Target, mannose-binding lectin from Aspergillus: MPTTTTNPPHGGPGGSPFNTPHNKPIRAIRTWTGPKTDDHVSVIKGLEVFWDDDDTGIAHFVVGTRRGEQDTIEFDHGEVIIEMSIWAGSRVDSIHIRTESGHTFDAGGASGTCYAQEKLGNGILYGFLGRSGEDVDALGTYFHV
Starting binder, a 63-residue minibinder: RDPYDGDDPFYVLKPGASPEIIDRALDHYRRQYPGFDVTLEEPPEDETDPDYRDAQRILVRRR

Computed backbone of the complex, before any changes:
Amino acid sequence: MPTTTTNPPHGGPGGSPFNTPHNKPIRAIRTWTGPKTDDHVSVIKGLEVFWDDDDTGIAHFVVGTRRGEQDTIEFDHGEVIIEMSIWAGSRVDSIHIRTESGHTFDAGGASGTCYAQEKLGNGILYGFLGRSGEDVDALGTYFHV
Amino acid sequence: RDPYDGDDPFYVLKPGASPEIIDRALDHYRRQYPGFDVTLEEPPEDETDPDYRDAQRILVRRR
Repeated sequence: MPTTTTNPPHGGPGGSPFNTPHNKPIRAIRTWTGPKTDDHVSVIKGLEVFWDDDDTGIAHFVVGTRRGEQDTIEFDHGEVIIEMSIWAGSRVDSIHIRTESGHTFDAGGASGTCYAQEKLGNGILYGFLGRSGEDVDALGTYFHV
Repeated sequence: RDPYDGDDPFYVLKPGASPEIIDRALDHYRRQYPGFDVTLEEPPEDETDPDYRDAQRILVRRR
């Protein structure tokens, strides 16, 4: 297994735990965003992760629900993430990513507290950990070192 | 509601994955998720998304 560094999850205590370390880099992330119950502000409802792994028989992984507006970022091989932030309160509200090559991703709403991912290792994202249910309740990250 | 509109995490297998690949994947995720029920499942009949409708999935359910 590759060596990774972990950014602790932030968000709420709802849902069930998940932990997605894989032995390959993430090549794409997809989010579904939509409002919380009784709220006009979007949160992350679902998160999908794609690995470039033709030999394992597993193509991707899903947490939360596949409902709402869909957004996707695809990374080139070896593309370095230089900035990643997760906003969270009782749920994960939004995700921001910027790469060294200038690729950016922004999904979700403006609520919550900003948690900059301080441990980016060599900039290669390997996985996520957190909690999920109808929404993504909490989210942390694994980066390669 | 849709009984497969569940919120358990799941991994999507490539279509046509061999029994050997499936067994290896189940063993792997059972080790990653001790204390969870890790099961092979068919896509629900109402699944319409082509990324999912022809692929089995491995679901991770809390015991």

Every structure and every verdict below is computed from modelled complexes of the binder and its target; nothing here has been measured.

The target is a lectin, a protein that recognises sugars. The site used here combines strands and loops. Its nonpolar part includes Phe18, Ile58, Phe61, Val62 and Val63. Around these lie charged residues: Asp53, Asp54 and Glu48 are negative, while Arg30 and Arg66 are positive.

The starting binder meets this site mainly with the strand formed by its residues 9 to 12. The backbone of the binder's Phe10 pairs with the target's Val62, and that of the binder's Val12 pairs with the target's Ala59 and His60. Beside the strand, the binder's Leu13 lies against the target's Ile58, and its Lys14 reaches the target's Asp53, Asp54 and Gly57. In a later loop, the binder's Glu47 and Asp51 form salt bridges with the target's Arg66 and Arg30, and its Tyr52 covers the target's Glu48, His60, Val62 and Arg66.

Problem: The first mutant carries P9F. Pro9 opens the binder's strand and lies against the target's Phe61 and Val63. What does a large aromatic side chain do in its place?

Solution: P9F is predicted to boost binding by a large margin, and it is carried forward. Phe9 still covers the target's Phe61 and Val63, and now also reaches Pro17 and Phe18. The likely reason is size: an aromatic ring can bury more of this nonpolar surface than a proline can.

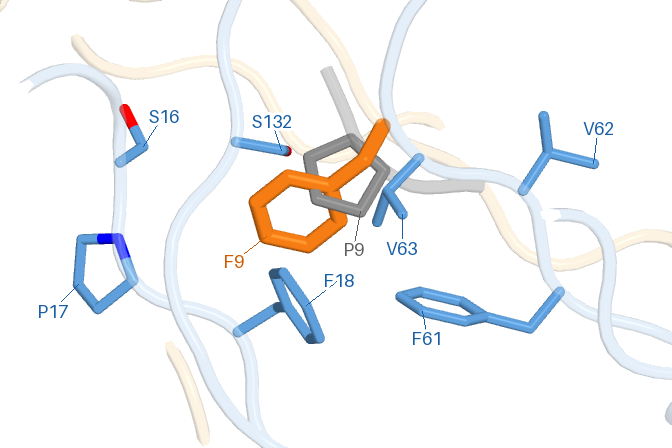
P9F in close-up, with the old side chain in gray, the new one in orange and the target's residues, including Pro17, Phe18, Phe61 and Val63, in blue. Only one of the repeated predictions is pictured each time, with dashes for its possible hydrogen bonds; some don't hold up in repeat predictions, and the text doesn't count them.

Problem: A17T is now made in the best design so far, which contains Phe9. Ala17 sits in a binder loop and has no steady contact with the target. Does a slightly larger, polar residue matter here?

Solution: Binding is expected to stay about the same, so the mutation is not kept. Thr17 only grazes the target's Gly57. A position this far out on the edge probably contributes little either way.

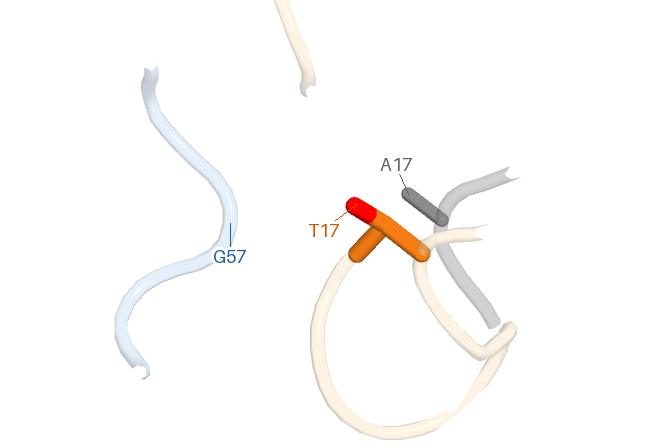
Close-up of A17T beside the target's Gly57.

Problem: Two mutations arrive together, F10M and Y11M, both in the binder's central strand. Phe10 lies against the target's Val62 and pairs with it through the backbone. Tyr11 lies against the target's Thr20, Ile58 and Phe61. Can two flexible, nonpolar methionines take over?

Solution: The pair is predicted to diminish binding severely, and the best design so far stands. Met10 keeps both the backbone pairing and the contact with the target's Val62, while Met11 keeps Ile58 and Phe61 but loses Thr20. Losses also appear nearby: the binder's Phe9 no longer touches the target's Pro17, its Gln32 loses a hydrogen bond to the backbone of Asn19, and its Tyr33 leaves Phe18. Losing two aromatic rings may be the cause, but this mutant can't say which one matters more.

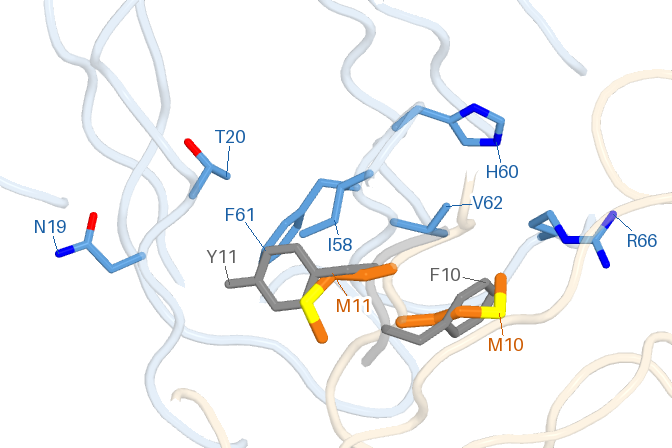
Close-up of F10M and Y11M near the target's Thr20, Ile58, Phe61 and Val62.

Problem: The next mutant combines R24K and Y52E. Arg24 is on the binder's helix, with no steady contact to the target. Tyr52 is in a loop, hydrogen-bonded to the target's Glu48 and resting against Glu48, His60, Val62 and Arg66. How does the binder fare with a lysine at 24 and a negative charge at 52?

Solution: Together they are expected to help, by a plain margin, and both are carried forward. Lys24 is as free of the target as Arg24 was. Glu52 keeps the contact with the target's His60 and forms a salt bridge with Arg66, though it also sits near Glu48, which has the same negative charge. The binder's Glu47 gives up its own salt bridge with Arg66. The new salt bridge is a plausible source of the gain, but the mutations aren't tested apart, so neither gets sole credit.

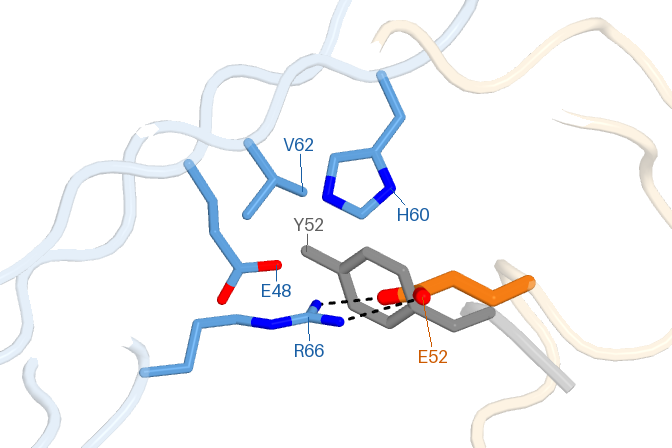
Close-up of Y52E with the target's Glu48, His60, Val62 and Arg66.

Problem: V12N puts a polar residue in the middle of the binder's strand. Val12 pairs through its backbone with the target's Ala59 and His60, and its side chain lies against His60. Is asparagine tolerated?

Solution: The mutation is predicted to hurt badly, and it is dropped. The model no longer settles on a reliable placement for the binder, so no new contacts can be read. Asparagine is polar where valine is nonpolar, which probably suits this part of the strand poorly.

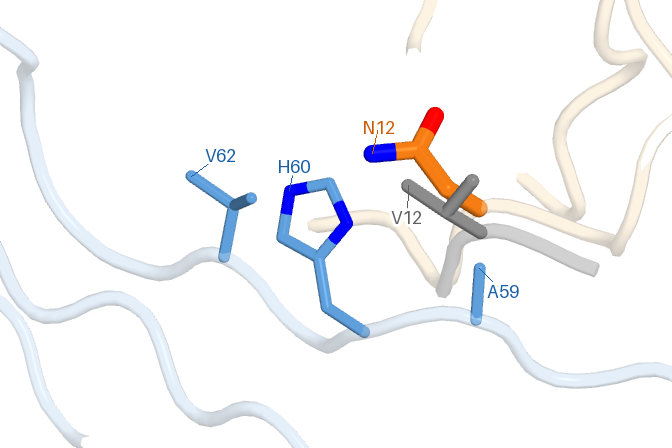
Close-up of V12N and the target's Ala59, His60 and Val62.

Problem: With F36R, a binder loop exchanges an aromatic ring for a long, positively charged side chain. Phe36 lies against the target's Ser16. What follows?

Solution: Binding is expected to weaken, plainly though not drastically, and Phe36 stays. Arg36 does form a hydrogen bond with the target's Ser16, but that doesn't appear to repay the loss of a nonpolar ring.

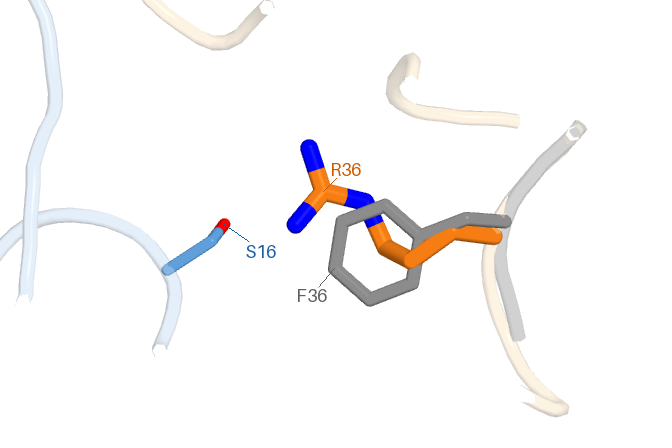
Close-up of F36R at the target's Ser16.

Problem: K14L removes a charge just after the binder's strand. Lys14 forms a salt bridge with the target's Asp53, lies against Asp53 and Gly57, and pairs with Gly57 through its backbone. Can a nonpolar side chain of similar length serve instead?

Solution: This mutant is predicted to lose a great deal of binding, so Lys14 remains. No dependable arrangement of the complex emerges, and the new contacts are unknown. The likely fault is the missing positive charge, since leucine can't form a salt bridge with the target's Asp53.

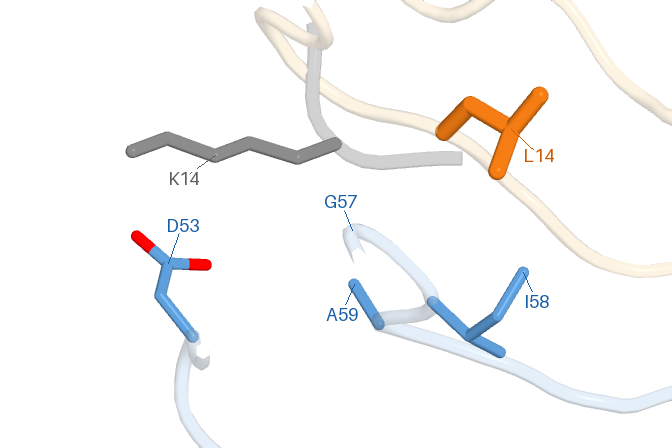
Close-up of K14L, laid onto the earlier design's pose, near the target's Asp53, Gly57, Ile58 and Ala59.

Problem: V12Y and Q32Y come as a pair. Val12 holds the same place against the target's His60, with its backbone paired to Ala59 and His60. Gln32, on the binder's helix, only brushes the target's Asn19. Do two large aromatic residues improve the fit?

Solution: Together they are expected to hurt binding greatly, and neither is kept. On paper the contacts grow: Tyr12 keeps the backbone pairing and touches the target's His60 and Val62, and Tyr32 lies against Asn19. But the binder's Phe9 loses the target's Phe61 while picking up Ser16. Extra bulk may be disturbing neighbouring contacts, though the pair can't show which tyrosine is to blame.

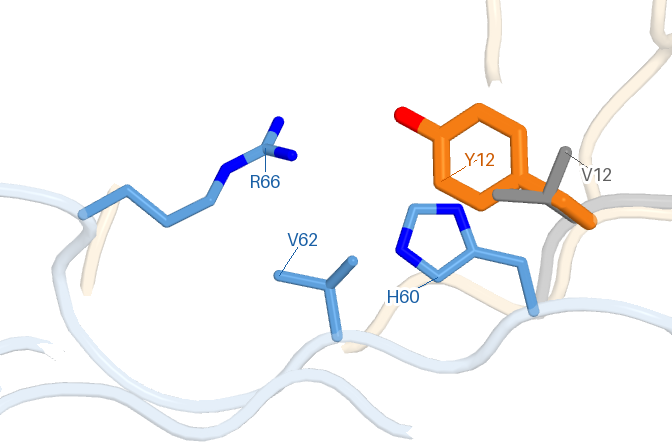
Close-up of V12Y with the target's His60, Val62 and Arg66.

Problem: I21Q changes a nonpolar helix residue to a polar one of similar size. Ile21 makes only light contact with the target's Asp55, Thr56 and Gly57. Does the change register?

Solution: It does: I21Q is predicted to diminish binding, by a plain margin, and is set aside. Gln21 still grazes the target's Asp55 and Gly57, having lost only Thr56. So small a change in contacts doesn't explain the result well; the loss of a nonpolar side chain is a possible cause.

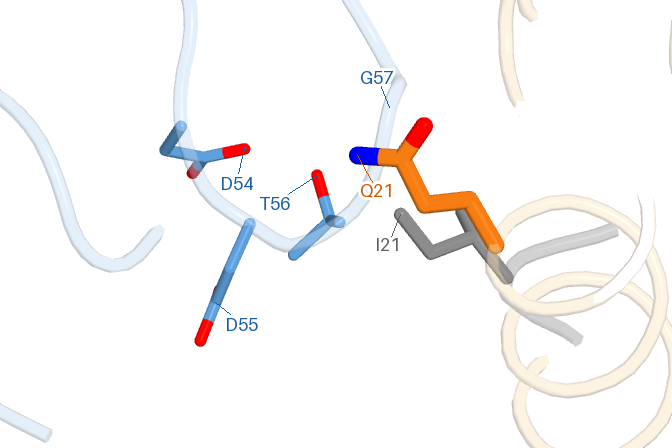
Close-up of I21Q near the target's Asp54, Asp55, Thr56 and Gly57.

Problem: L13V is a small trim, from one nonpolar residue to a shorter one. Leu13 follows the binder's strand and rests against the target's Ile58. Is valine long enough?

Solution: Apparently not, as the mutant is expected to bind far less well, and Leu13 is retained. Val13 still touches the target's Ile58, so the listed contacts don't account for such a large drop. Valine's smaller size may leave that contact less well filled.

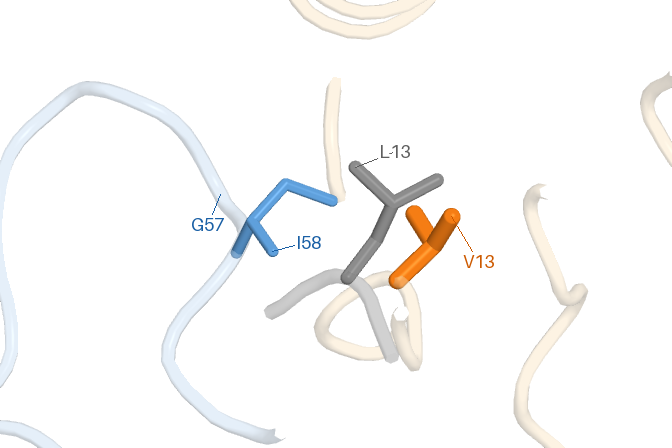
Close-up of L13V at the target's Gly57 and Ile58.

Problem: D51I replaces a negative loop residue with a nonpolar one. In the best design so far, Asp51 has no steady contact with the target, although in the starting binder it forms a salt bridge with Arg30. What does isoleucine bring?

Solution: A large loss of binding is predicted, and the mutation isn't adopted. Ile51 does gain a contact, with the target's Phe50, but the whole binder shifts and its Lys14 loses the salt bridge with Asp53. The new nonpolar contact seems to cost more than it gives; losing a negative charge near the target's Arg30 may add to the harm.

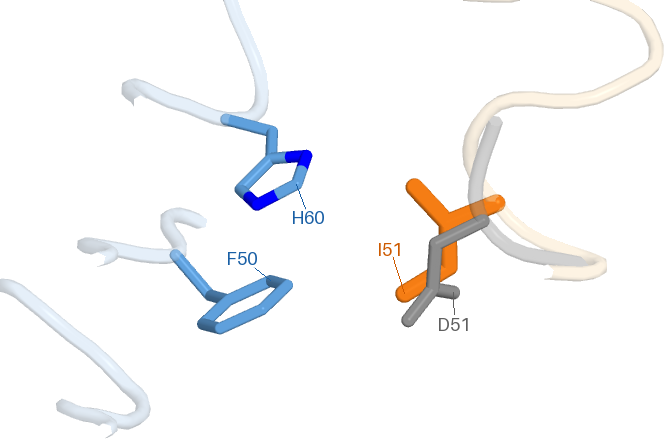
Close-up of D51I with the target's Phe50 and His60.

Problem: Y33W and F36H are made together in neighbouring parts of one binder loop. Tyr33 lies against the target's Phe18 and hydrogen-bonds to the backbone of Asn19. Phe36 again covers Ser16. Can a different pair of ring-bearing residues do the same work?

Solution: The double mutant is expected to hurt binding strongly, so Tyr33 and Phe36 both stay. Trp33 touches more of the target, namely Pro17, Phe18 and Asn19, but the hydrogen bond to Asn19 is gone. His36 finds no steady contact, and the binder shifts. A histidine is smaller and more polar than a phenylalanine, which may matter, yet the two effects can't be separated.

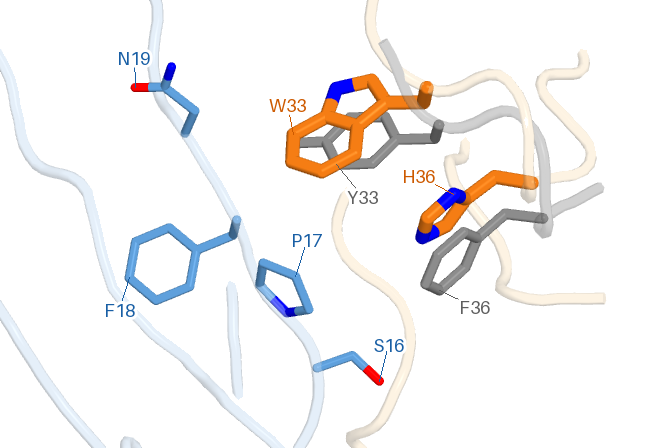
Close-up of Y33W and F36H near the target's Ser16, Pro17, Phe18 and Asn19.

Problem: E52D keeps the negative charge at position 52 but shortens the side chain. Glu52 lies against the target's His60, forms a salt bridge with Arg66 and sits near the like-charged Glu48. Is the charge alone enough?

Solution: The model says no: E52D is predicted to diminish binding by a wide margin, and Glu52 is kept for now. Asp52 retains the salt bridge with the target's Arg66 and hydrogen-bonds to His60, but no longer rests against it. The binder's Glu47 and Asp49 even gain salt bridges, with Arg66 and Arg30. The shorter side chain probably covers the target's His60 less well.

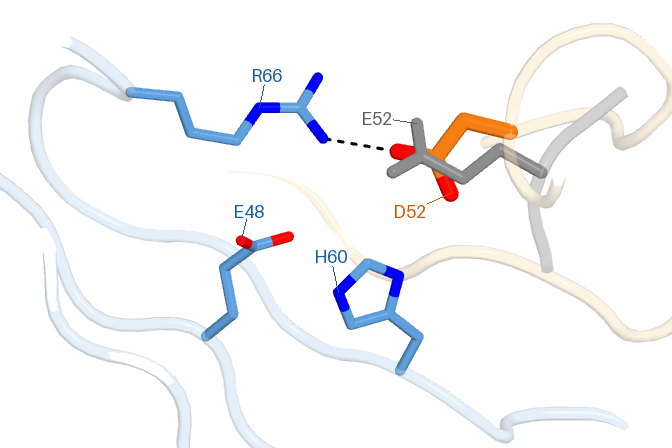
Close-up of E52D with the target's Glu48, His60 and Arg66.

Problem: Y11V tests position 11 by itself. Tyr11 lies against the target's Ile58 and Phe61 and hydrogen-bonds to the backbone of Asn19. Will a small nonpolar residue do?

Solution: It is expected to hurt a great deal, and Tyr11 stays. Val11 still meets the target's Ile58 and Phe61 but has no hydrogen bond to Asn19. Elsewhere the binder's Tyr33 leaves the target's Phe18, while its Tyr29 gains Phe61. Valine has neither the aromatic ring nor the polar group of tyrosine, and both may count here.

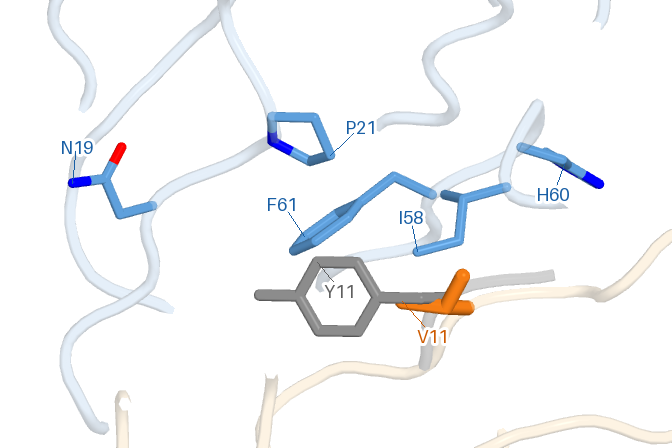
Close-up of Y11V and the target's Asn19, Pro21, Ile58, His60 and Phe61.

Problem: D7A removes a negative charge from the loop before the binder's strand. Asp7 makes light contact with the target's Ser132, Gly133 and Glu134. Is it dispensable?

Solution: Binding is predicted to suffer, to a plain degree, and Asp7 is kept. Ala7 has no steady contact. The neighbouring Asp8 of the binder moves in, touching and hydrogen-bonding to the target's Ser16 and, through its backbone, bonding to Ser132. These gains make the loss hard to explain from the contacts.

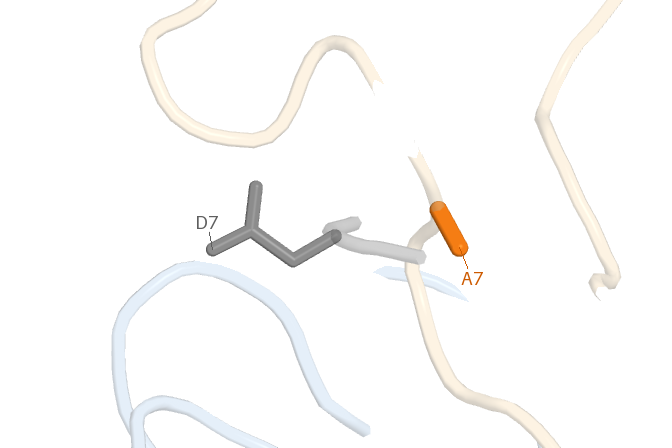
Close-up of D7A, with the old binder laid onto the new pose and no target residue close enough to be drawn.

Problem: K14V returns to position 14 with a smaller nonpolar residue. Lys14 still has its salt bridge with the target's Asp53 and its backbone pairing with Gly57. Does a compact side chain fit where leucine was tried?

Solution: Valine is also expected to hurt binding severely, and Lys14 remains. Once more the model offers no trustworthy placement. Both nonpolar replacements lack the positive charge that faces the target's Asp53, which is the simplest shared explanation.

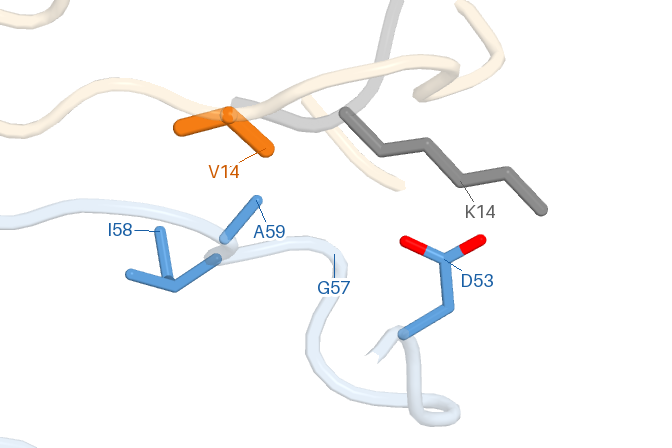
Close-up of K14V, laid onto the earlier design's pose, near the target's Asp53, Gly57, Ile58 and Ala59.

Problem: E52L takes the charge away from position 52 altogether. Glu52 has its salt bridge with the target's Arg66, its contact with His60 and its like-charged neighbour Glu48. What happens when a nonpolar side chain replaces it?

Solution: E52L is predicted to boost binding by a plain margin and is carried forward. Leu52 rests against the target's His60 and Arg66. The binder's Glu47 now forms a salt bridge with Arg66, and its Asp49 one with Arg30. Leucine probably helps by covering His60 without placing another negative charge beside the target's Glu48.

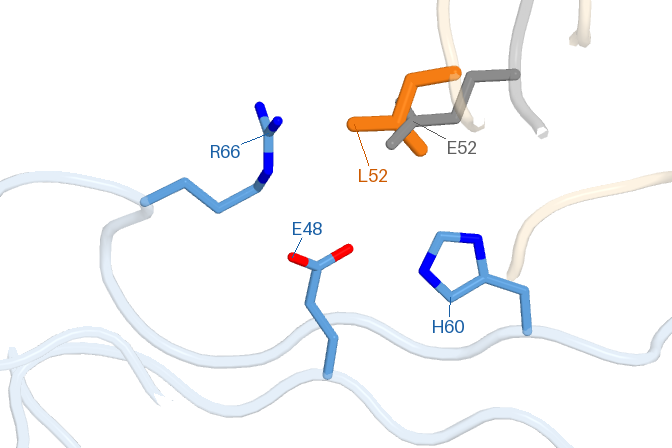
Close-up of E52L with the target's Glu48, His60 and Arg66.

Problem: D2E lengthens a negative residue near the start of the binder, in the best design so far, now with Leu52. Asp2 has no steady contact with the target. Does the extra length find one?

Solution: No; binding is expected to be essentially unchanged, and Asp2 is kept. Glu2 also stays clear of the target. The binder's Asp49 loses its contact with Arg66, with little apparent effect. With the charge the same and the residue away from the interface, a neutral result is unsurprising.

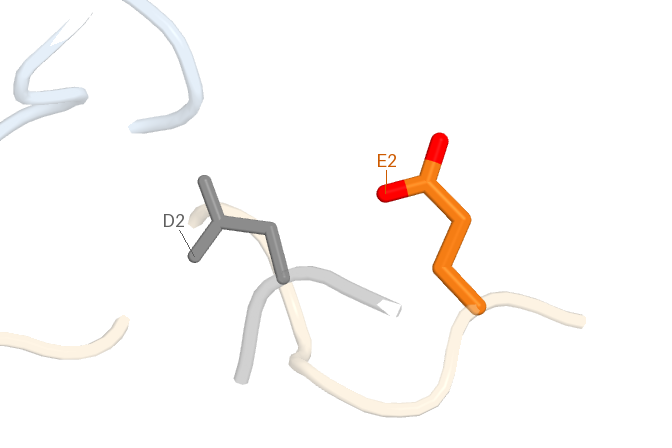
Close-up of D2E, with the old binder laid onto the new pose and no target residue close enough to be drawn.

The best design overall is the one carrying P9F, R24K and Y52L, and it is predicted to bind far better than the starting binder.
Best design: RDPYDGDDFFYVLKPGASPEIIDKALDHYRRQYPGFDVTLEEPPEDETDPDLRDAQRILVRRR

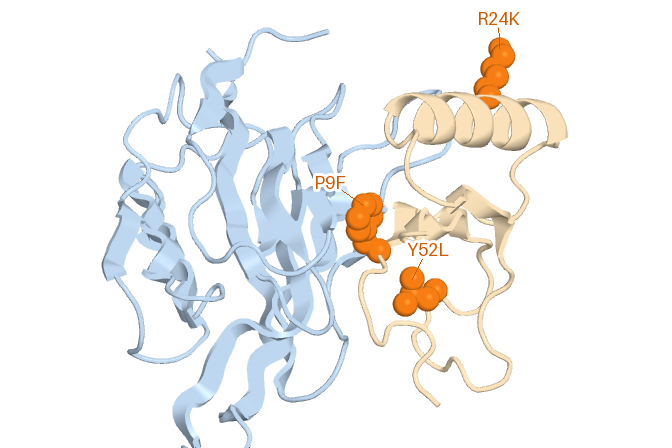
The whole complex, with the target in pale blue, the binder in pale orange and the side chains that differ from the start as orange spheres.

Problem: What does this target want from a binder?

Solution: The predictions favor a nonpolar, partly aromatic strand with charges placed around it. At position 9, a large aromatic residue is preferred to proline. Position 11 favors tyrosine; valine alone does badly, and methionine fails alongside F10M. Position 12 favors valine: asparagine does badly, while tyrosine is tested only with Q32Y. Position 13 favors leucine over the shorter valine.

Position 14 appears to need a positive charge facing the target's Asp53, since leucine and valine both fail. Position 52 needs reach over the target's His60: leucine is favored over glutamate, and aspartate is too short. At position 51, aspartate is favored over isoleucine, and in the best design it forms a salt bridge with the target's Arg30.

Phenylalanine is favored over arginine at position 36, and smaller losses also follow from changing Asp7 or Ile21. Positions 2 and 17 tolerate the changes tried. The part played by R24K remains open, as do the separate roles of Phe10, Gln32 and Tyr33, which are changed only in pairs.

What to avoid, then, is trimming or adding polarity along the strand, removing the charge at position 14, and trusting a longer list of contacts by itself: several mutants gain contacts and are still predicted to bind less well.